Side-chain swaps in a minibinder against HigA

The target was a bacterial addiction module antidote protein of the HigA family.

Target sequence: MIPEFAGTAESVSRDEGLYRPHPGDVFKRRCLSKSRLKQPEIAALMGISPKHLSRFINGHVSVQIELARKLESVTNISAAAWLNYQNAYDLYKTSSSKPAKQLIYG

Starting minibinder: MIKLTKKELKRYARRALILVNILKRTHKKLQKAKKKGASKKIIETLEMKQDMLDFIIDRLYPIIKQHIAAGYYSAEEIYGSDEEYDED

Predicted structure:
Amino acid sequence: MIPEFAGTAESVSRDEGLYRPHPGDVFKRRCLSKSRLKQPEIAALMGISPKHLSRFINGHVSVQIELARKLESVTNISAAAWLNYQNAYDLYKTSSSKPAKQLIYG
Amino acid sequence: MIKLTKKELKRYARRALILVNILKRTHKKLQKAKKKGASKKIIETLEMKQDMLDFIIDRLYPIIKQHIAAGYYSAEEIYGSDEEYDED
Repeated sequence: MIPEFAGTAESVSRDEGLYRPHPGDVFKRRCLSKSRLKQPEIAALMGISPKHLSRFINGHVSVQIELARKLESVTNISAAAWLNYQNAYDLYKTSSSKPAKQLIYG
Repeated sequence: MIKLTKKELKRYARRALILVNILKRTHKKLQKAKKKGASKKIIETLEMKQDMLDFIIDRLYPIIKQHIAAGYYSAEEIYGSDEEYDED
């Protein structure tokens, strides 16, 4: 018997080809706009340079686990959520070049 | 999670689809404006609009997805096309 490896039921997920912002834009829109602190002060709390924070905000630095933890510590938005924003952005950026399906199931 | 009725969730889904279409048009307009060398103010206005649309859409889809994943409704029930003449 071949195991069922079927994908989920029809997804209600947002289309990957639809615009998704870089997580730096999300940070600027949702977090920085409500902050009592300026960028250099926030960078100090995060343990990163002001230049590194600026590069993140401007879309030049991707969120990886270490940065996601630091973002959580200053925003209370979970590290998992930051990683999901990054994944959504990456899928959007690559959506026009995804391979044709050639499924390995029977 | 607070369970929404089918009618309420269909309204969320209809709104999400409308906003998705607006976001697609806004994104295309932004790309054209950049290519034509439009002013910084025009570019920033379009960027703000698409970011606001993304924020709203990103709050709607998880609610809809969670209700379907919980088994309260099927995707077909919620996204069915019987709302063709009832767009807001």

All structures and outcomes described here came from computation, and none was measured in the laboratory.

The first design made the swap A75->S in the binder's third helix and was a poorer predicted binder than the starting sequence, which remained the baseline. Alanine had only grazed target V12, whereas the serine formed a hydrogen bond with target S11. However, binder K65 lost its hydrogen bond to target S13, which may have outweighed the gain.

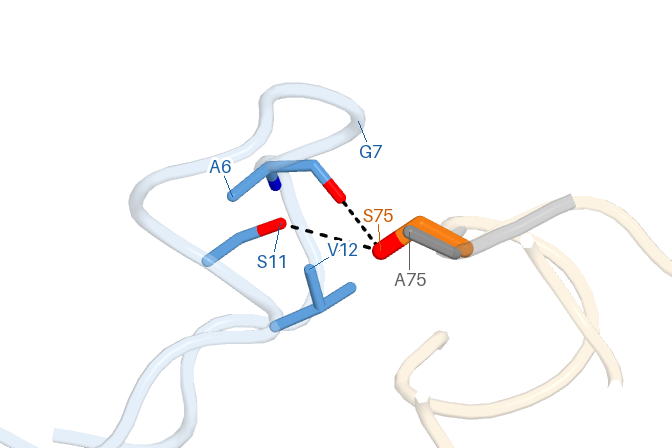
The A75->S swap near target S11 and V12, with the old binder laid onto the new pose, the old side chain in gray, the new one in orange and target residues in blue. Dashes in these pictures mark polar contacts in a single prediction; the text counts only contacts that most of the models share.

With V20->D and L23->I together in the first helix, predicted affinity decreased. Both original side chains had rested against target L18, but their replacements only brushed it, and the binder shifted on the target. A charged aspartate is a poor partner for leucine, although its effect could not be separated from that of the differently branched isoleucine.

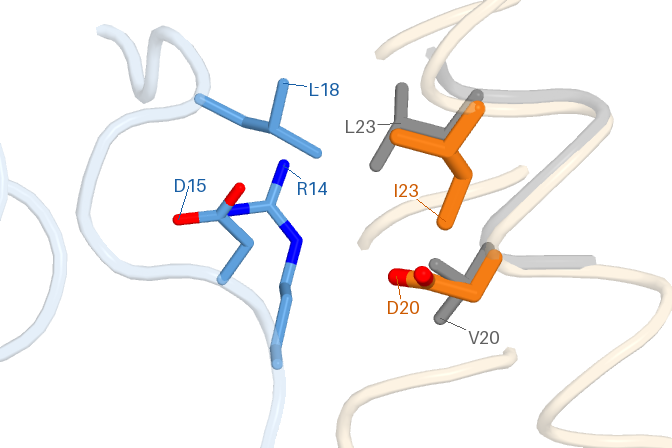
V20->D and L23->I with target R14, D15 and L18, the old binder laid onto the new pose.

A design combining F55->E in the second helix with A75->D underperformed in silico. The glutamate lay against target R30, as the phenylalanine had, while position 75 traded a glancing contact with target V12 for one with A9. The binder moved, and its K65 again lost the hydrogen bond to target S13. Placing an acid beside an arginine had not produced a salt bridge.

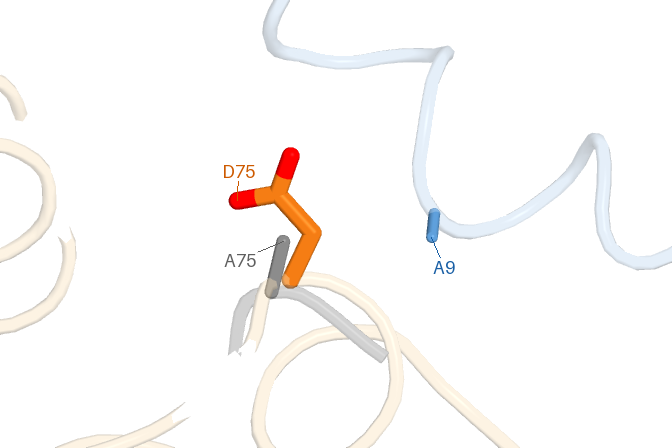
A75->D with target A9, the old binder laid onto the new pose.

The swaps D54->N in the second helix and S74->T in a loop increased predicted affinity, and both entered the baseline. Binder D54 had formed salt bridges with target R14 and R20 and touched P21. The neutral asparagine instead hydrogen-bonded to target R14 and the backbone of Y19, while binder D58 gained a salt bridge to R14. An amide can both donate and accept hydrogen bonds, which may suit this target loop. Position 74 had no lasting target contact before or after, but neither swap was tested alone.

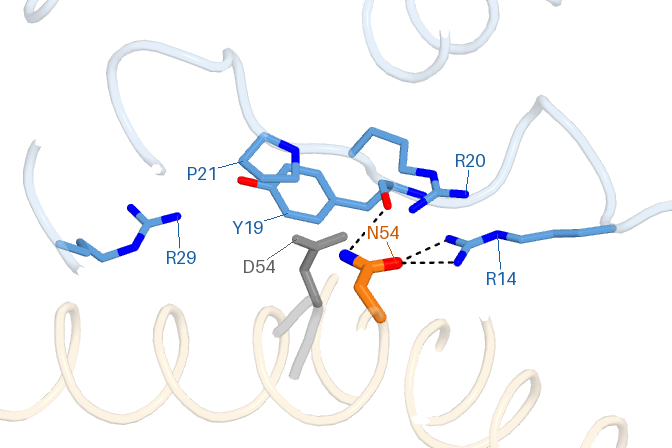
D54->N among target R14, Y19, R20 and P21.

Next, I68->V in the second helix gave a better predicted binder and was also carried forward. Isoleucine had sat against target A9 and V12. Valine sat against T8 and V12, and binder I64 now reached V12 as well. The smaller hydrophobic side chain may have let the binder settle more snugly against this target helix.

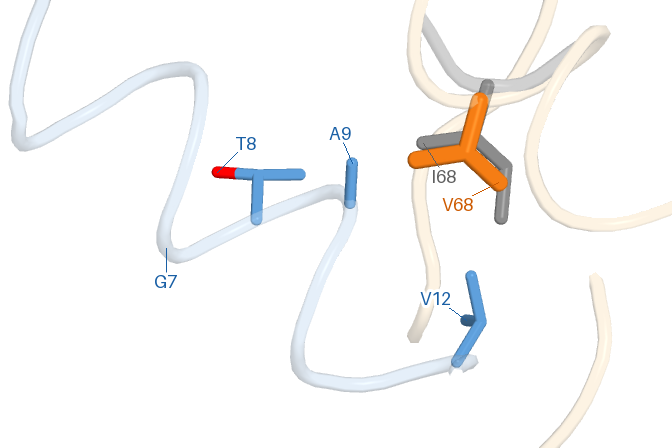
I68->V beside target T8, A9 and V12.

The design with Q50->N in the second helix was expected to be a weaker binder than this new baseline. Both amides lay against target Y19, and binder E47 even gained a hydrogen bond to that tyrosine. The contacts did not explain the cost of the shorter side chain.

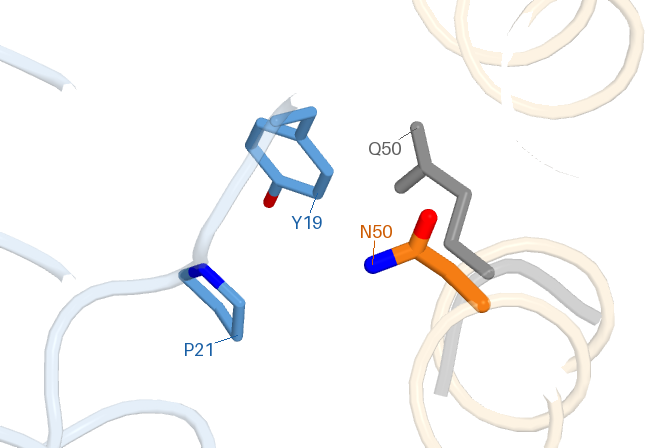
Q50->N beside target Y19 and P21.

When N54->H and K65->R were made together in the second helix, predicted affinity decreased sharply. In the baseline, N54 had hydrogen-bonded to target R14 and Y19, while K65 lay along target A9 and V12 and bonded to S13. The variant could not be placed reliably on the target, so its contacts were unknown. Either bulkier side chain could have been responsible.

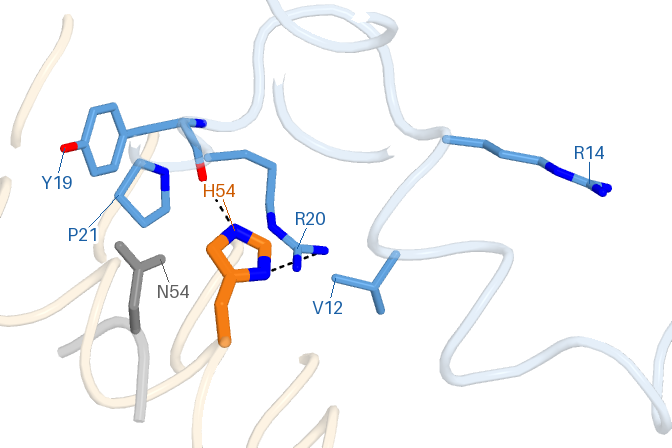
N54->H with target R14, Y19, R20 and P21.

The single swap N54->Y produced a far poorer predicted binder. Again, no trustworthy arrangement of the complex emerged. A large ring probably could not fit where the small amide had linked target R14 to the Y19 backbone, an interpretation also consistent with the histidine design.

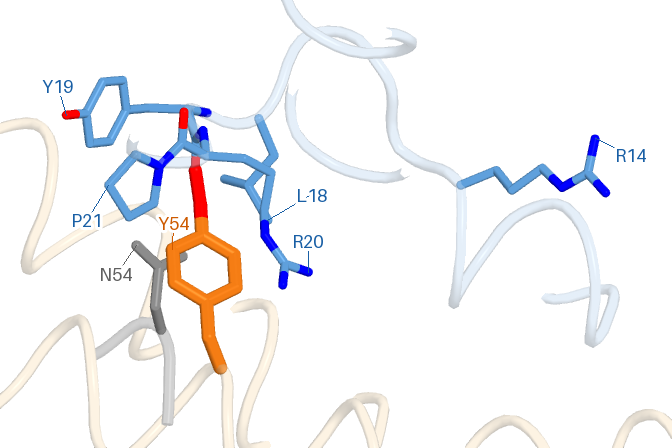
N54->Y with target R14, L18, Y19, R20 and P21.

The design carrying Y61->W in the second helix underperformed the baseline in silico by a wide margin. Like tyrosine, tryptophan covered target V12, S13 and R14, and it added a hydrogen bond to the V12 backbone. These contacts offered no explanation for so large a drop.

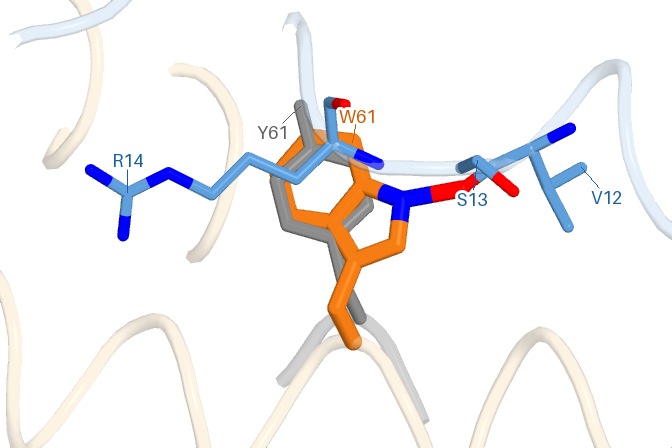
Y61->W against target V12, S13 and R14.

With A70->M in the second helix, predicted affinity was essentially unchanged, and the swap was not kept. Neither side chain made steady contact with the target, which probably explains why the extra bulk was tolerated.

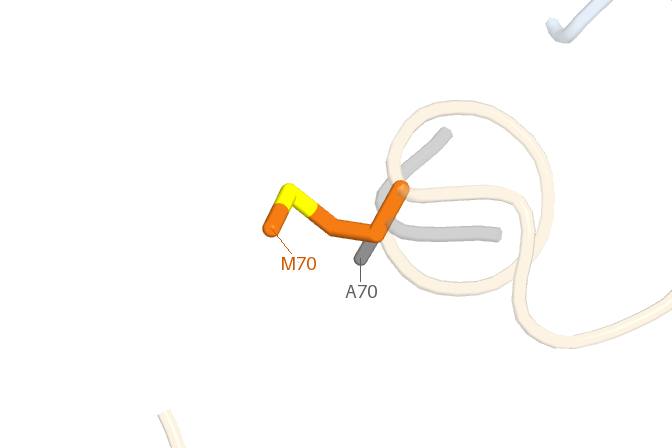
A70->M, with no target residue near enough to be drawn.

The neighboring swap A69->G performed about as well as the baseline in silico and was likewise left out. Alanine and glycine each only skimmed target A9, so the methyl group appeared to contribute little to the interface.

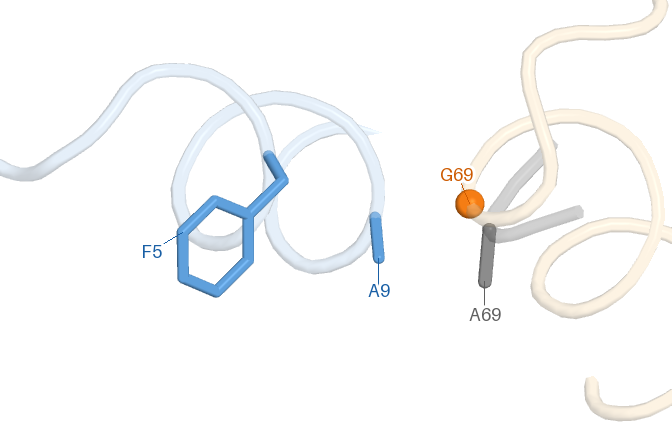
A69->G near target F5 and A9.

Pairing Q50->N with E84->D in the third helix gave a poorer predicted binder. Position 50 stayed against target Y19, and position 84 had no regular target contact in either form. Binder N54 lost its bond to the Y19 backbone, and binder V68 lost contact with target T8. The outcome resembled that of Q50->N alone.

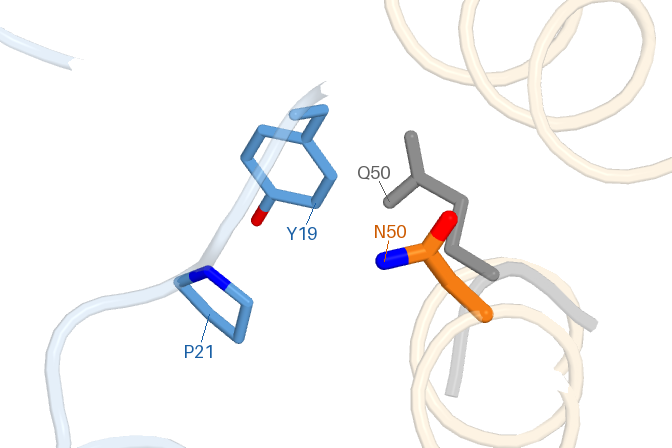
Q50->N, from the design also carrying E84->D, with target Y19 and P21.

For M48->D combined with Q50->N, both in the second helix, predicted affinity also decreased. Methionine had lain against target R29, whereas the short aspartate scarcely reached R29 or R30 despite its complementary charge. Binder N50 still touched target Y19, but N54 lost its backbone hydrogen bond there. Since Q50->N was unfavorable by itself, the aspartate's share was uncertain.

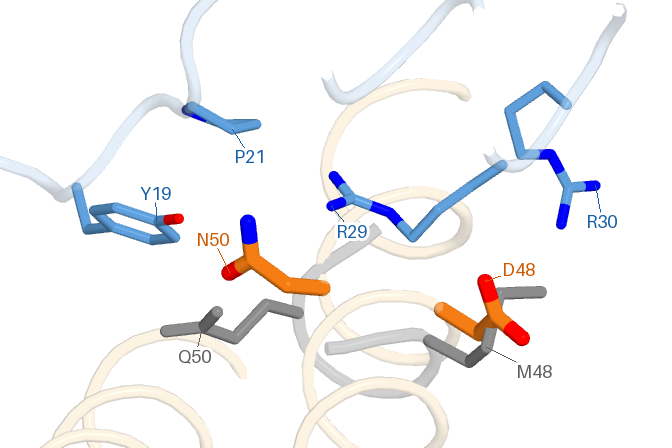
M48->D and Q50->N with target Y19, P21, R29 and R30.

The design with Y79->F in the third helix was expected to be a weaker binder. The ring still met target V12, but binder K65 no longer hydrogen-bonded to target S13. The tyrosine hydroxyl may therefore have helped to organize this part of the interface indirectly.

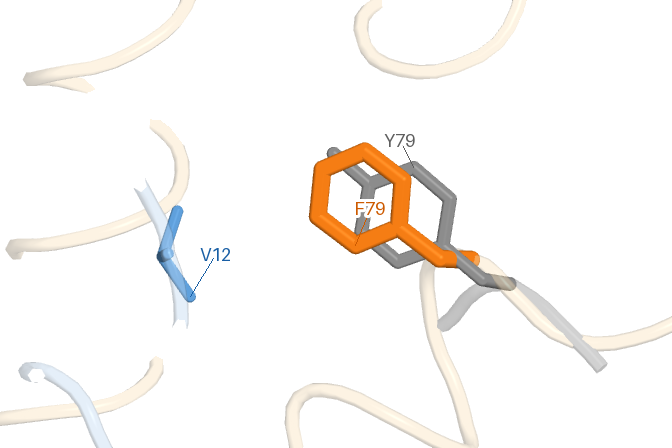
Y79->F beside target V12.

Together, I57->A and K65->P in the second helix yielded a much poorer predicted binder. Isoleucine had leaned on target R14 and lysine had engaged A9, V12 and S13, but neither replacement held any steady contact. The binder shifted, and its N54 lost the hydrogen bonds to target R14 and Y19. Proline may also have distorted the helix, though the blame could not be assigned to one swap.

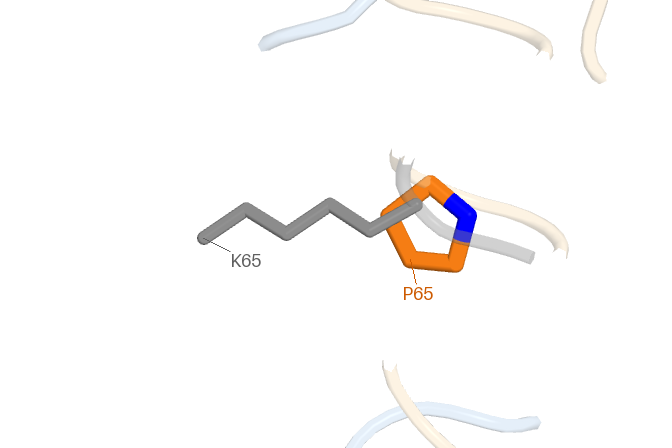
K65->P, with the old binder laid onto the new pose and no target residue near enough to be drawn.

After the swap Y61->L, predicted affinity decreased steeply. Tyrosine had spread across target V12, S13 and R14, whereas the leucine variant had no dependable binding pose. Hydrophobic character alone was apparently insufficient here.

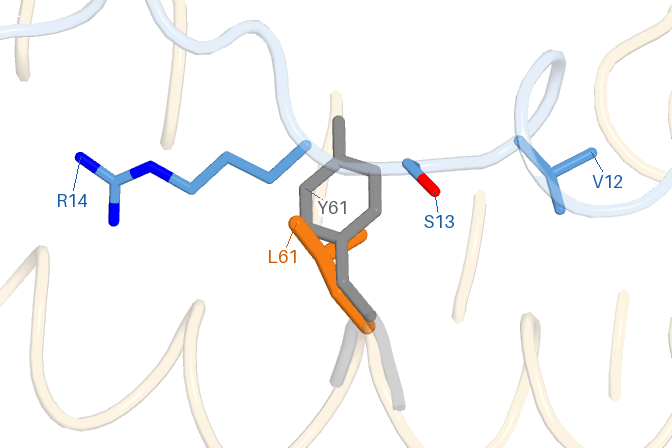
Y61->L with target V12, S13 and R14, the variant laid onto the baseline pose.

At the same position, Y61->I also greatly underperformed in silico. The complex could not be modelled with confidence, leaving nothing to compare with tyrosine's contacts on target V12, S13 and R14. Taken with leucine and tryptophan, this suggested that the site suited tyrosine's particular size and flat shape, and perhaps its hydroxyl.

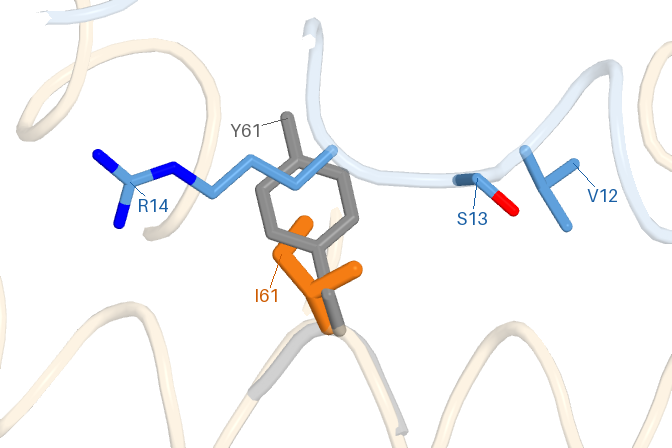
Y61->I laid onto the baseline pose, beside target V12, S13 and R14.

A design joining E8->Q in the first helix to Q50->N was a poorer predicted binder than the baseline. Binder position 8 had no lasting target contact either way, and position 50 remained on target Y19. Binder E47 gained a hydrogen bond to Y19 while N54 lost its bond to that residue's backbone. Removing the charge at position 8 evidently did not offset Q50->N.

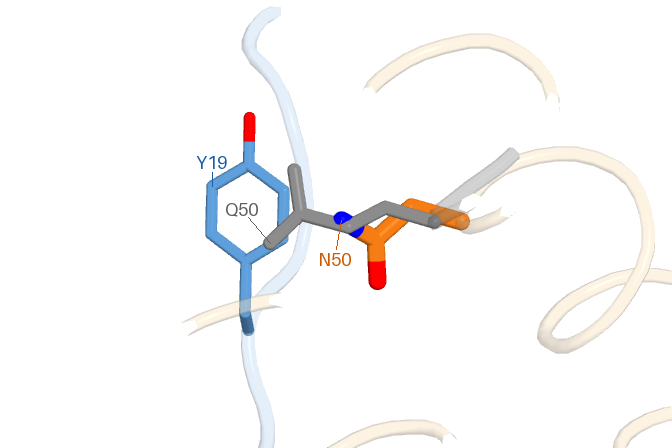
Q50->N beside target Y19.

The best design overall thus carried D54->N, I68->V and S74->T, and it was expected to be a far stronger binder than the starting sequence.

Final minibinder: MIKLTKKELKRYARRALILVNILKRTHKKLQKAKKKGASKKIIETLEMKQDMLNFIIDRLYPIIKQHVAAGYYTAEEIYGSDEEYDED

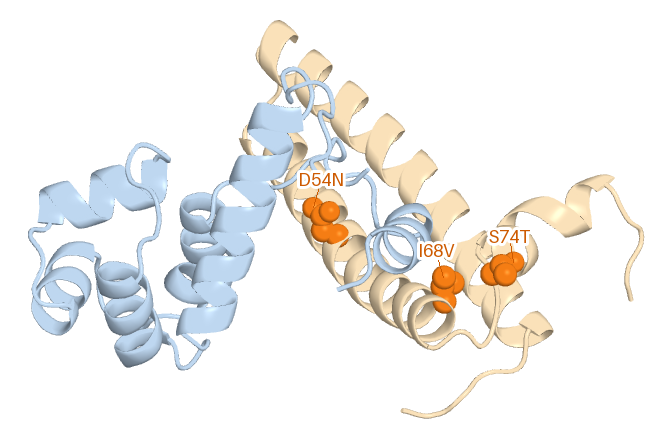
The whole final complex, with the target in pale blue, the binder in pale orange and the side chains that differ from the start as orange spheres.

Against this target, the predictions favored an interface built mainly on the binder's second helix. At its center were a small amide at position 54, bonding to target R14 and the Y19 backbone, an acid at 58, pairing with target R14 and R20, and a tyrosine at 61, covering target V12 through R14. Around target V12, they favored a compact valine at binder position 68 and tyrosine over phenylalanine at 79, alongside I64 and a lysine at 65 able to reach target S13. Toward the other end, binder Q50 was preferred to asparagine against target Y19. The best model also kept binder V20 on target L18, I57 on target R14, and E47, M48 and D51 on target R29, although their individual contributions were not isolated.

The predictions argued against rings at binder position 54, leucine, isoleucine or tryptophan at 61, and a shorter amide at 50. Designs that shifted the binder or broke the hydrogen bond from its K65 to target S13 consistently underperformed in silico, while the swaps at the peripheral positions 69 and 70 made little difference. An added hydrogen bond did not by itself mean higher predicted affinity, and what the predictions appeared to favor was a side chain that fitted its site while leaving the central contacts intact.